# Reshaping a nanobody against a PIN domain protein

The target is a PIN domain-containing protein from Micromonospora, possibly just one domain of it. The binding site combines a helical face, neighbouring strands and the C-terminal loop.

Target sequence: MNGLVLDTSALLAYASGTSVEPGAMLTLAQEDPEQQVWIPALCLGQAQLELAGTAAVAMLDLLFREDHDIHVAVFDAATSRRVARIAARSQVPLDVAHAVATAVLYRCYLVTRDPKAVSSAMPPGLELLDISEGWD

Starting nanobody: EVQLVESGGGLVQPGRSLTLSCAASGFTVEKTLMGWYRQAPGKQRELVAAILYVLTSYADSVKGRFTISRDNAKNSIYLQMNSLRPEDTALYYCARGDPHDPGGFGVWGQGTQVTVSS

This is the structural model for those sequences.
Amino acid sequence: MNGLVLDTSALLAYASGTSVEPGAMLTLAQEDPEQQVWIPALCLGQAQLELAGTAAVAMLDLLFREDHDIHVAVFDAATSRRVARIAARSQVPLDVAHAVATAVLYRCYLVTRDPKAVSSAMPPGLELLDISEGWD
Amino acid sequence: EVQLVESGGGLVQPGRSLTLSCAASGFTVEKTLMGWYRQAPGKQRELVAAILYVLTSYADSVKGRFTISRDNAKNSIYLQMNSLRPEDTALYYCARGDPHDPGGFGVWGQGTQVTVSS
């Protein structure tokens, strides 16, 4: 596995401070040059929408500081058909489908606090990191 | 009550190997940030290795020689130290992440001494 994909739920936990695990995972991943961190654009957009009008939305900007090596997986024509197919077959929102597609494409662990929301879309060989019940 | 108990330290010759163990109680190590720190005489304490889920990190001075691992059934973490050098001489501490400080450590064991000398 080549790194991590953070889904909407992981981004919300990071921004709202409800869990220390996303921040700790980012710290460890960035110390390993072989570990990549990907954020699906539709997950970022959904998190920004849900946090709109709150102070927590500004915390998402901190992910993209110059000293962080975090990649945004764009949602473009090259990926839209696969994302739509996943969403339709698995009956999941587009942000979930984009997270699954990103994790498959880059061979990453899918990091989530809501495993029930993503379980129907998980293909064989994709590994889930369920952080819903972390040490705190 | 949260407790961390280190073991496995000792006196070894340069080039030899040693395995440190840390038994945890009061919490489960499986989903917890865990790490090994060391403090040599006259130096500041430094992070040697950390583990969280599938992620590991190492200080540059030990990469390729030391390996952190976790055994969830024994609720323990380990530090395998290969190709030991005199500069690895230090008191080694097991540490648990601070639930209030992402990437920080807040609970410590008593330490186990590792001395590398001929």

Numbering runs sequentially along each chain, without an antibody scheme. Initially, the binder's CDR2 covers hydrophobic target residues, including Met25 and Leu28, and hydrogen-bonds to Glu21 and Glu31. All three CDR loops touch target Trp135. Every structure and outcome here is a prediction, with no binding measurements behind it.

## Round 1: threonine 32 to tyrosine, tyrosine 53 to alanine

Problem: What happens when CDR1 gains a ring and CDR2 loses one?

Solution: The pair is predicted to weaken binding greatly. Originally, binder Thr32 rests on target Trp135, while binder Tyr53 hydrogen-bonds to target Glu21 and touches Met25 and Ile131. The variant cannot be placed reliably, and either swap could be responsible.

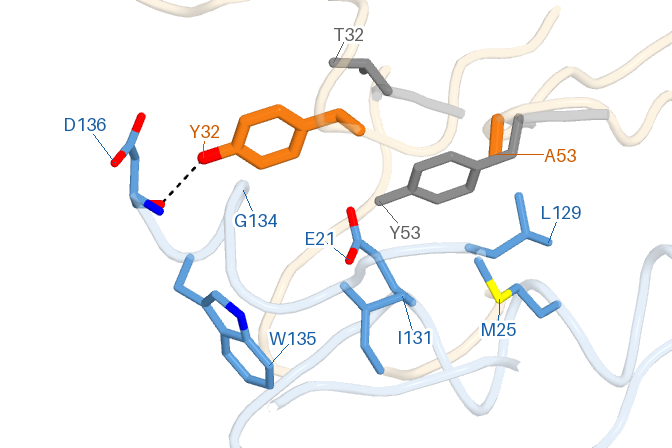
Tyrosine 53 to alanine and threonine 32 to tyrosine near target Glu21 and Trp135, with old side chains gray, new ones orange and target residues blue. Each close-up shows one of several predicted models, with close polar atoms joined by dashes; some don't hold up in repeat predictions, and the text doesn't count them.

## Round 2: isoleucine 51 to methionine, leucine 55 to phenylalanine

Problem: How do different hydrophobic shapes fare in CDR2?

Solution: They come out behind in the prediction, with no dependable pose. Binder Ile51 only grazes target Leu28, whereas binder Leu55 nestles among target Leu4, Met25 and Leu28, where a rigid ring may fit poorly.

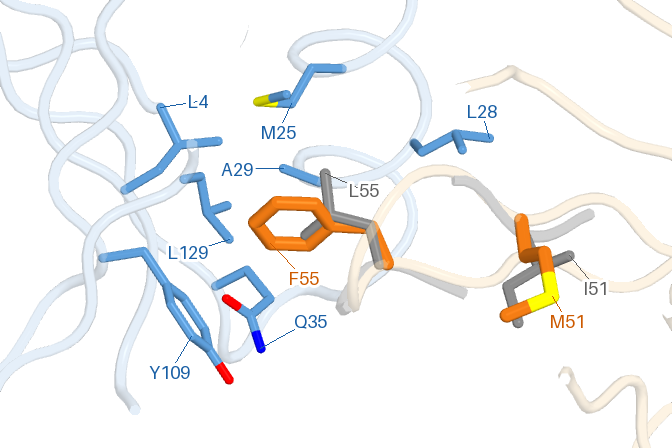
Leucine 55 to phenylalanine and isoleucine 51 to methionine near target Leu4, Met25 and Leu28.

## Round 3: threonine 32 to arginine

Problem: What does a long, positive side chain do in CDR1?

Solution: Predicted binding is about unchanged. Binder Arg32 lies against target Trp135 as threonine does, and the starting nanobody remains the working design.

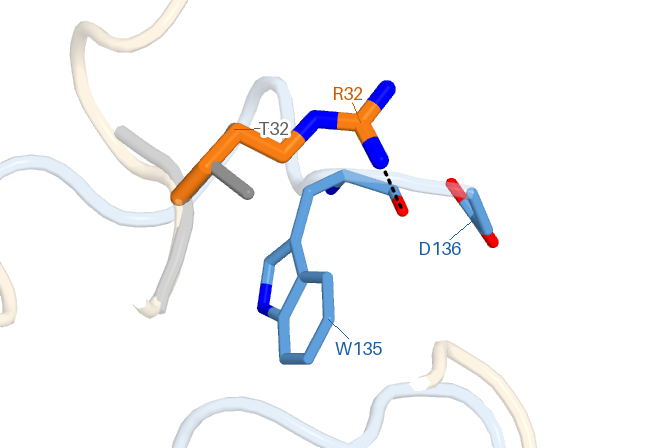
Threonine 32 to arginine beside target Trp135 and Asp136.

## Round 4: threonine 32 to arginine, aspartate 98 to threonine

Problem: What if CDR3 loses a negative charge as that arginine arrives?

Solution: The predicted gain is large, and both swaps enter the working design. Their own contacts hardly change, with binder position 98 still only brushing target Val20 and Trp135. However, binder Lys31 gains a salt bridge to target Glu133 and a backbone hydrogen bond to Trp135. Since arginine alone is neutral, the second swap matters, perhaps by easing repulsion from the target's acidic tail.

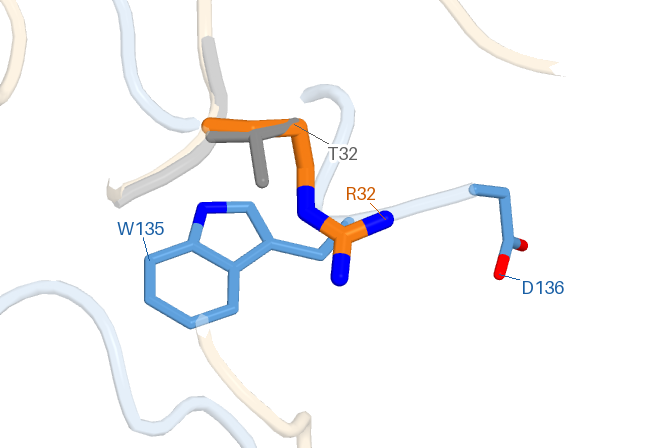
Threonine 32 to arginine with target Trp135 and Asp136.

## Round 5: histidine 100 to proline

Problem: How does CDR3 respond to another proline?

Solution: The modelled interaction gets weaker. Either residue only skims target Val20. Binder Pro99 gains contact with target Trp135 and Asp136, but binder Pro102 leaves target Val20 and Gly23, suggesting that the stiffened loop shifts off the helix.

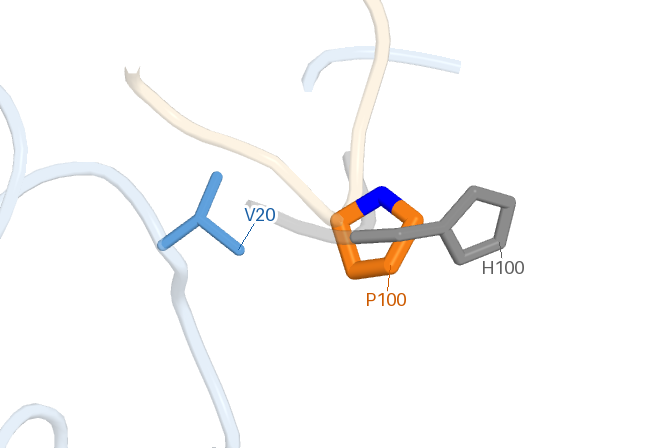
Histidine 100 to proline near target Val20.

## Round 6: arginine 32 to threonine, glycine 106 to aspartate

Problem: What follows from restoring threonine while adding an acid to CDR3?

Solution: A large predicted loss follows. Binder Thr32 still meets target Trp135, and binder Asp106 makes no lasting contact. Binder Lys31 loses both bonds to the target's tail, which apparently outweighs new contacts there from binder Gly97 and Pro99. Both swaps make the binder more negative, a plausible handicap at this acidic site.

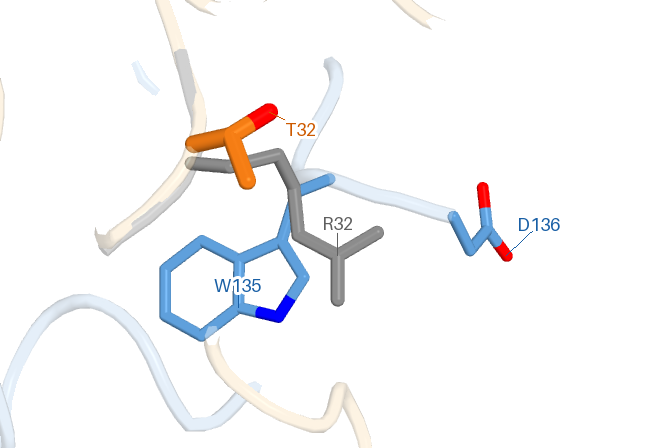
Arginine 32 to threonine beside target Trp135 and Asp136.

## Round 7: tyrosine 53 to leucine

Problem: How does a purely hydrophobic side chain fare here?

Solution: It comes out far behind in the prediction and finds no convincing placement. Leucine cannot reproduce the hydrogen bond from binder Tyr53 to target Glu21, so this position probably needs reach and a polar tip.

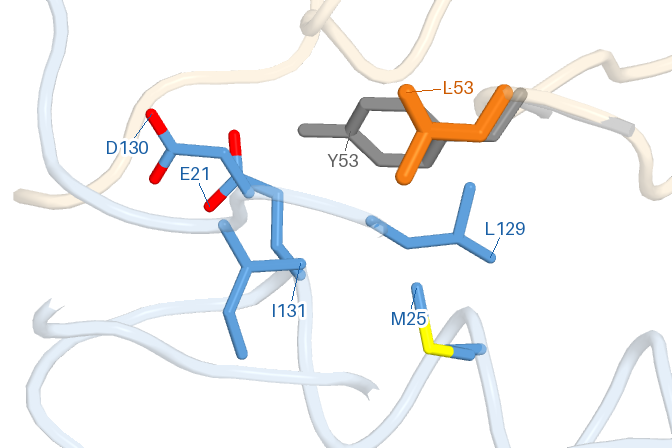
Tyrosine 53 to leucine near target Glu21, Met25 and Ile131.

## Round 8: arginine 32 to phenylalanine, leucine 55 to tryptophan

Problem: What do aromatic rings bring to these CDR1 and CDR2 positions?

Solution: The modelled interaction gets much weaker, and the pose is uncertain. Phenylalanine removes the charge beside target Trp135, while tryptophan may crowd target Leu4, Met25, Leu28 and Gln35. Their effects cannot be separated.

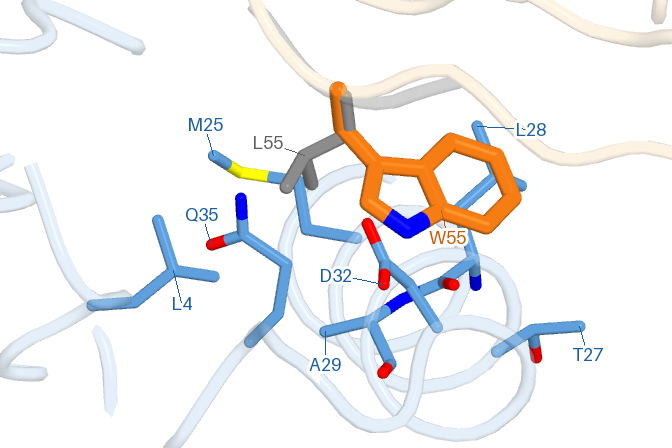
Leucine 55 to tryptophan, overlaid on the earlier design's pose, near target Leu4, Met25, Leu28 and Gln35.

## Round 9: lysine 31 to arginine, threonine 98 to serine

Problem: What is the effect of two conservative swaps?

Solution: The prediction stays roughly level, so neither is kept. Binder Arg31 preserves lysine's bonds and adds one to the backbone of target Asp130, without evident benefit. Binder Ser98, like threonine, sits at the interface's fringe.

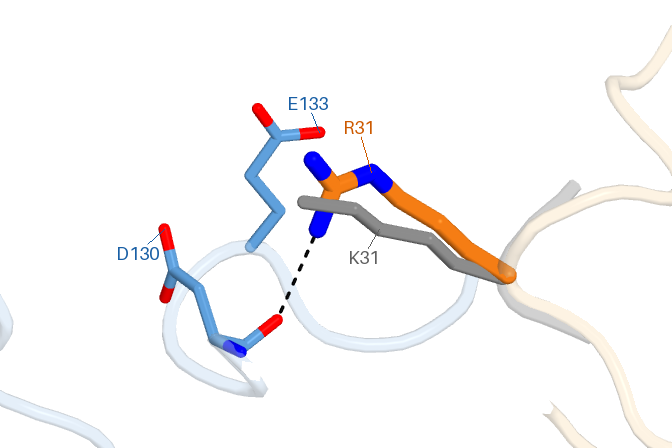
Lysine 31 to arginine beside target Asp130 and Glu133.

## Round 10: glycine 103 to threonine

Problem: What happens when this CDR3 position acquires a side chain?

Solution: The swap is predicted to strengthen binding and joins the working design. Glycine has no consistent partner, whereas binder Thr103 rests against target Thr27, probably filling a small gap along the helix.

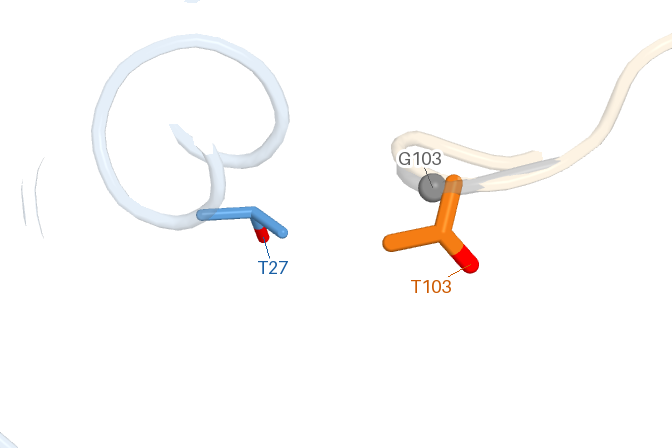
Glycine 103 to threonine beside target Thr27.

## Round 11: tyrosine 53 to arginine, proline 99 to lysine

Problem: How do positive charges fare in CDR2 and CDR3?

Solution: They come out ahead in the prediction, and both are kept. Binder Arg53 gives up tyrosine's packing on target Met25, Leu129 and Ile131, but forms a salt bridge with Glu21 and hydrogen-bonds to the Asp130 backbone. Binder Lys99 reaches target Asp136, and binder Leu52 now touches target Glu21. Charge complementarity is a likely reason, though neither swap is tested alone.

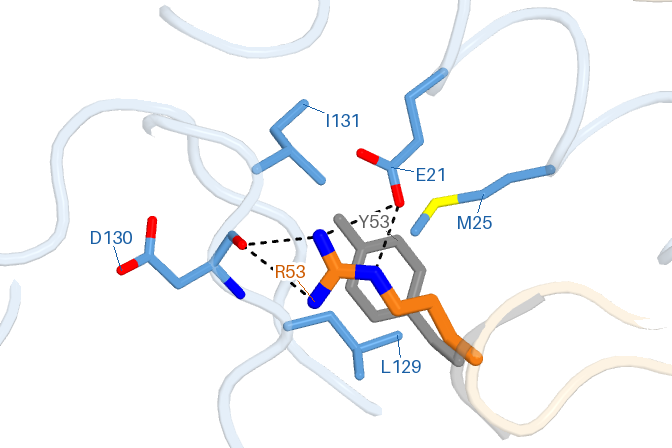
Tyrosine 53 to arginine near target Glu21, Met25 and Asp130.

## Round 12: arginine 32 to serine

Problem: What does a small polar residue do here?

Solution: It brings a large predicted loss. Binder Ser32 scarcely reaches target Trp135, whereas arginine lies against it, possibly drawn by the attraction between a cation and an aromatic ring.

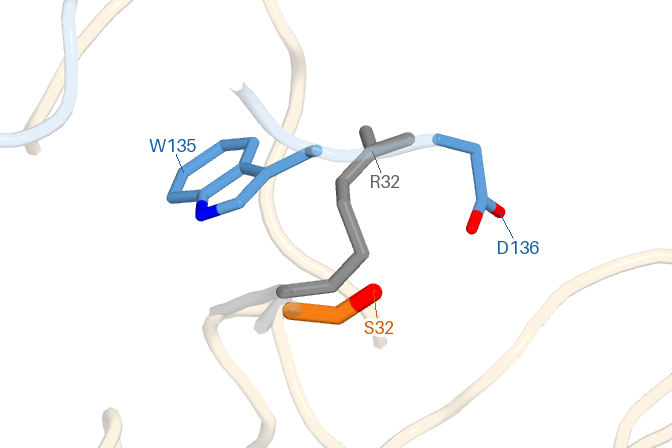
Arginine 32 to serine beside target Trp135 and Asp136.

## Round 13: threonine 103 to phenylalanine

Problem: How does a larger side chain suit this CDR3 position?

Solution: It is predicted to weaken binding. Binder Phe103 extends beyond target Thr27 to Ala24 and Leu28, but binder Leu33 loses target Leu28, and binder Pro102 trades target Gly23 for Trp135. The ring seems to displace its neighbours.

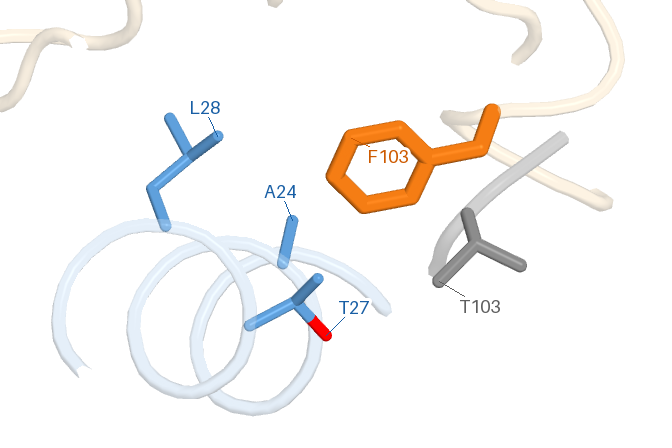
Threonine 103 to phenylalanine near target Ala24, Thr27 and Leu28.

## Round 14: arginine 32 to tyrosine, valine 54 to phenylalanine

Problem: What comes of a polar ring in CDR1 and a nonpolar ring in CDR2?

Solution: The predicted loss is large. Binder Tyr32 keeps target Trp135 and adds hydrogen bonds to Asp136, while binder Phe54 spreads from target Tyr109 to Gly3, Leu4, Gln35 and Leu129. These added contacts do not explain the result, though losing arginine might.

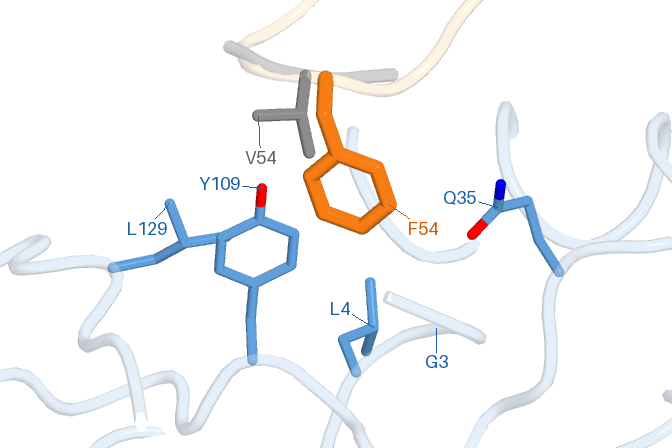
Valine 54 to phenylalanine near target Leu4, Tyr109 and Leu129.

## Round 15: threonine 56 to alanine

Problem: What does trimming this CDR2 side chain do?

Solution: Modelled binding holds about steady, and threonine stays. Both residues only graze target Leu28, with alanine also brushing target Asp32, so the position appears peripheral.

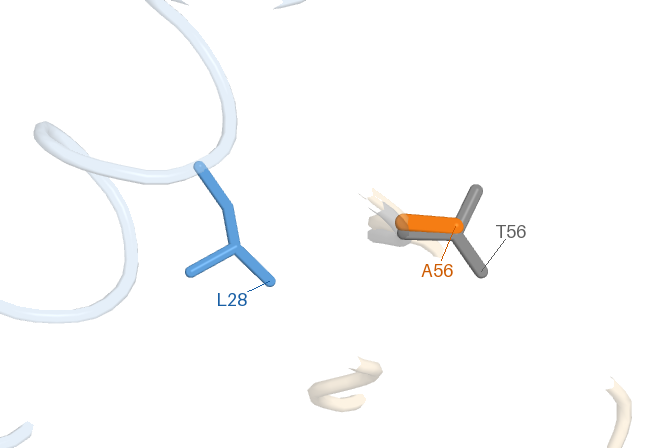
Threonine 56 to alanine near target Leu28.

## Round 16: arginine 32 to isoleucine

Problem: How does a branched hydrophobic residue compare with arginine?

Solution: The modelled interaction gets far weaker. Binder Ile32 still sits against target Trp135, so contact alone does not account for the difference. Arginine's charge or length probably matters.

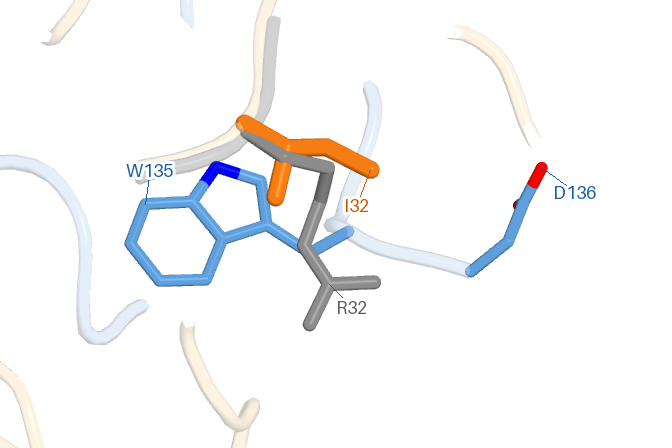
Arginine 32 to isoleucine beside target Trp135 and Asp136.

## The resulting design

The working design from round 11 is the best overall, far ahead of the start in the prediction. It carries threonine 32 to arginine, tyrosine 53 to arginine, aspartate 98 to threonine, proline 99 to lysine and glycine 103 to threonine.

Final nanobody: EVQLVESGGGLVQPGRSLTLSCAASGFTVEKRLMGWYRQAPGKQRELVAAILRVLTSYADSVKGRFTISRDNAKNSIYLQMNSLRPEDTALYYCARGTKHDPTGFGVWGQGTQVTVSS

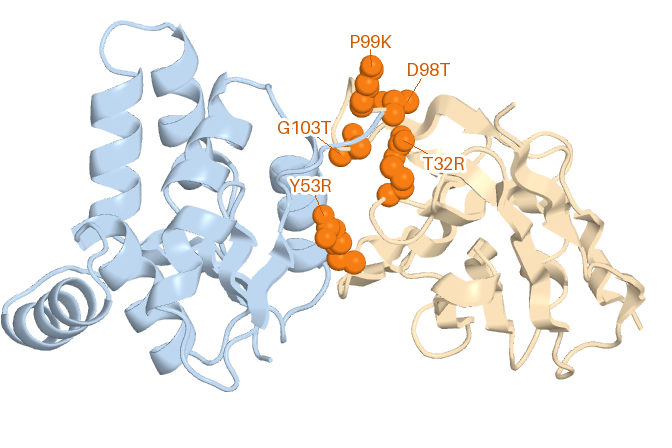
The final complex, with the target pale blue, the binder pale orange and side chains that differ from the start as orange spheres.

## What this target wants

The predictions favor long, positive side chains facing the target's acids: binder Lys31 at Glu133, binder Arg53 at Glu21 and binder Lys99 at Asp136. Against target Trp135 they favor binder Arg32, whose advantage appears once binder position 98 is small and neutral.

Along the target's helix and strands, they favor moderate hydrophobic packing from binder Leu33, Leu52, Val54, Leu55 and Pro102. Binder Ser57 supplies a hydrogen bond to target Glu31, and the compact binder Thr103 meets target Thr27.

They disfavor replacing binder Arg32, leaving position 53 without a polar tip, putting proline at 100 or putting phenylalanine at 103. Rings at binder positions 54 and 55 and an acid at 106 also look unpromising, though that evidence comes only from paired swaps. Overall, predicted binding here rewards matched charge and modest size more than added bulk.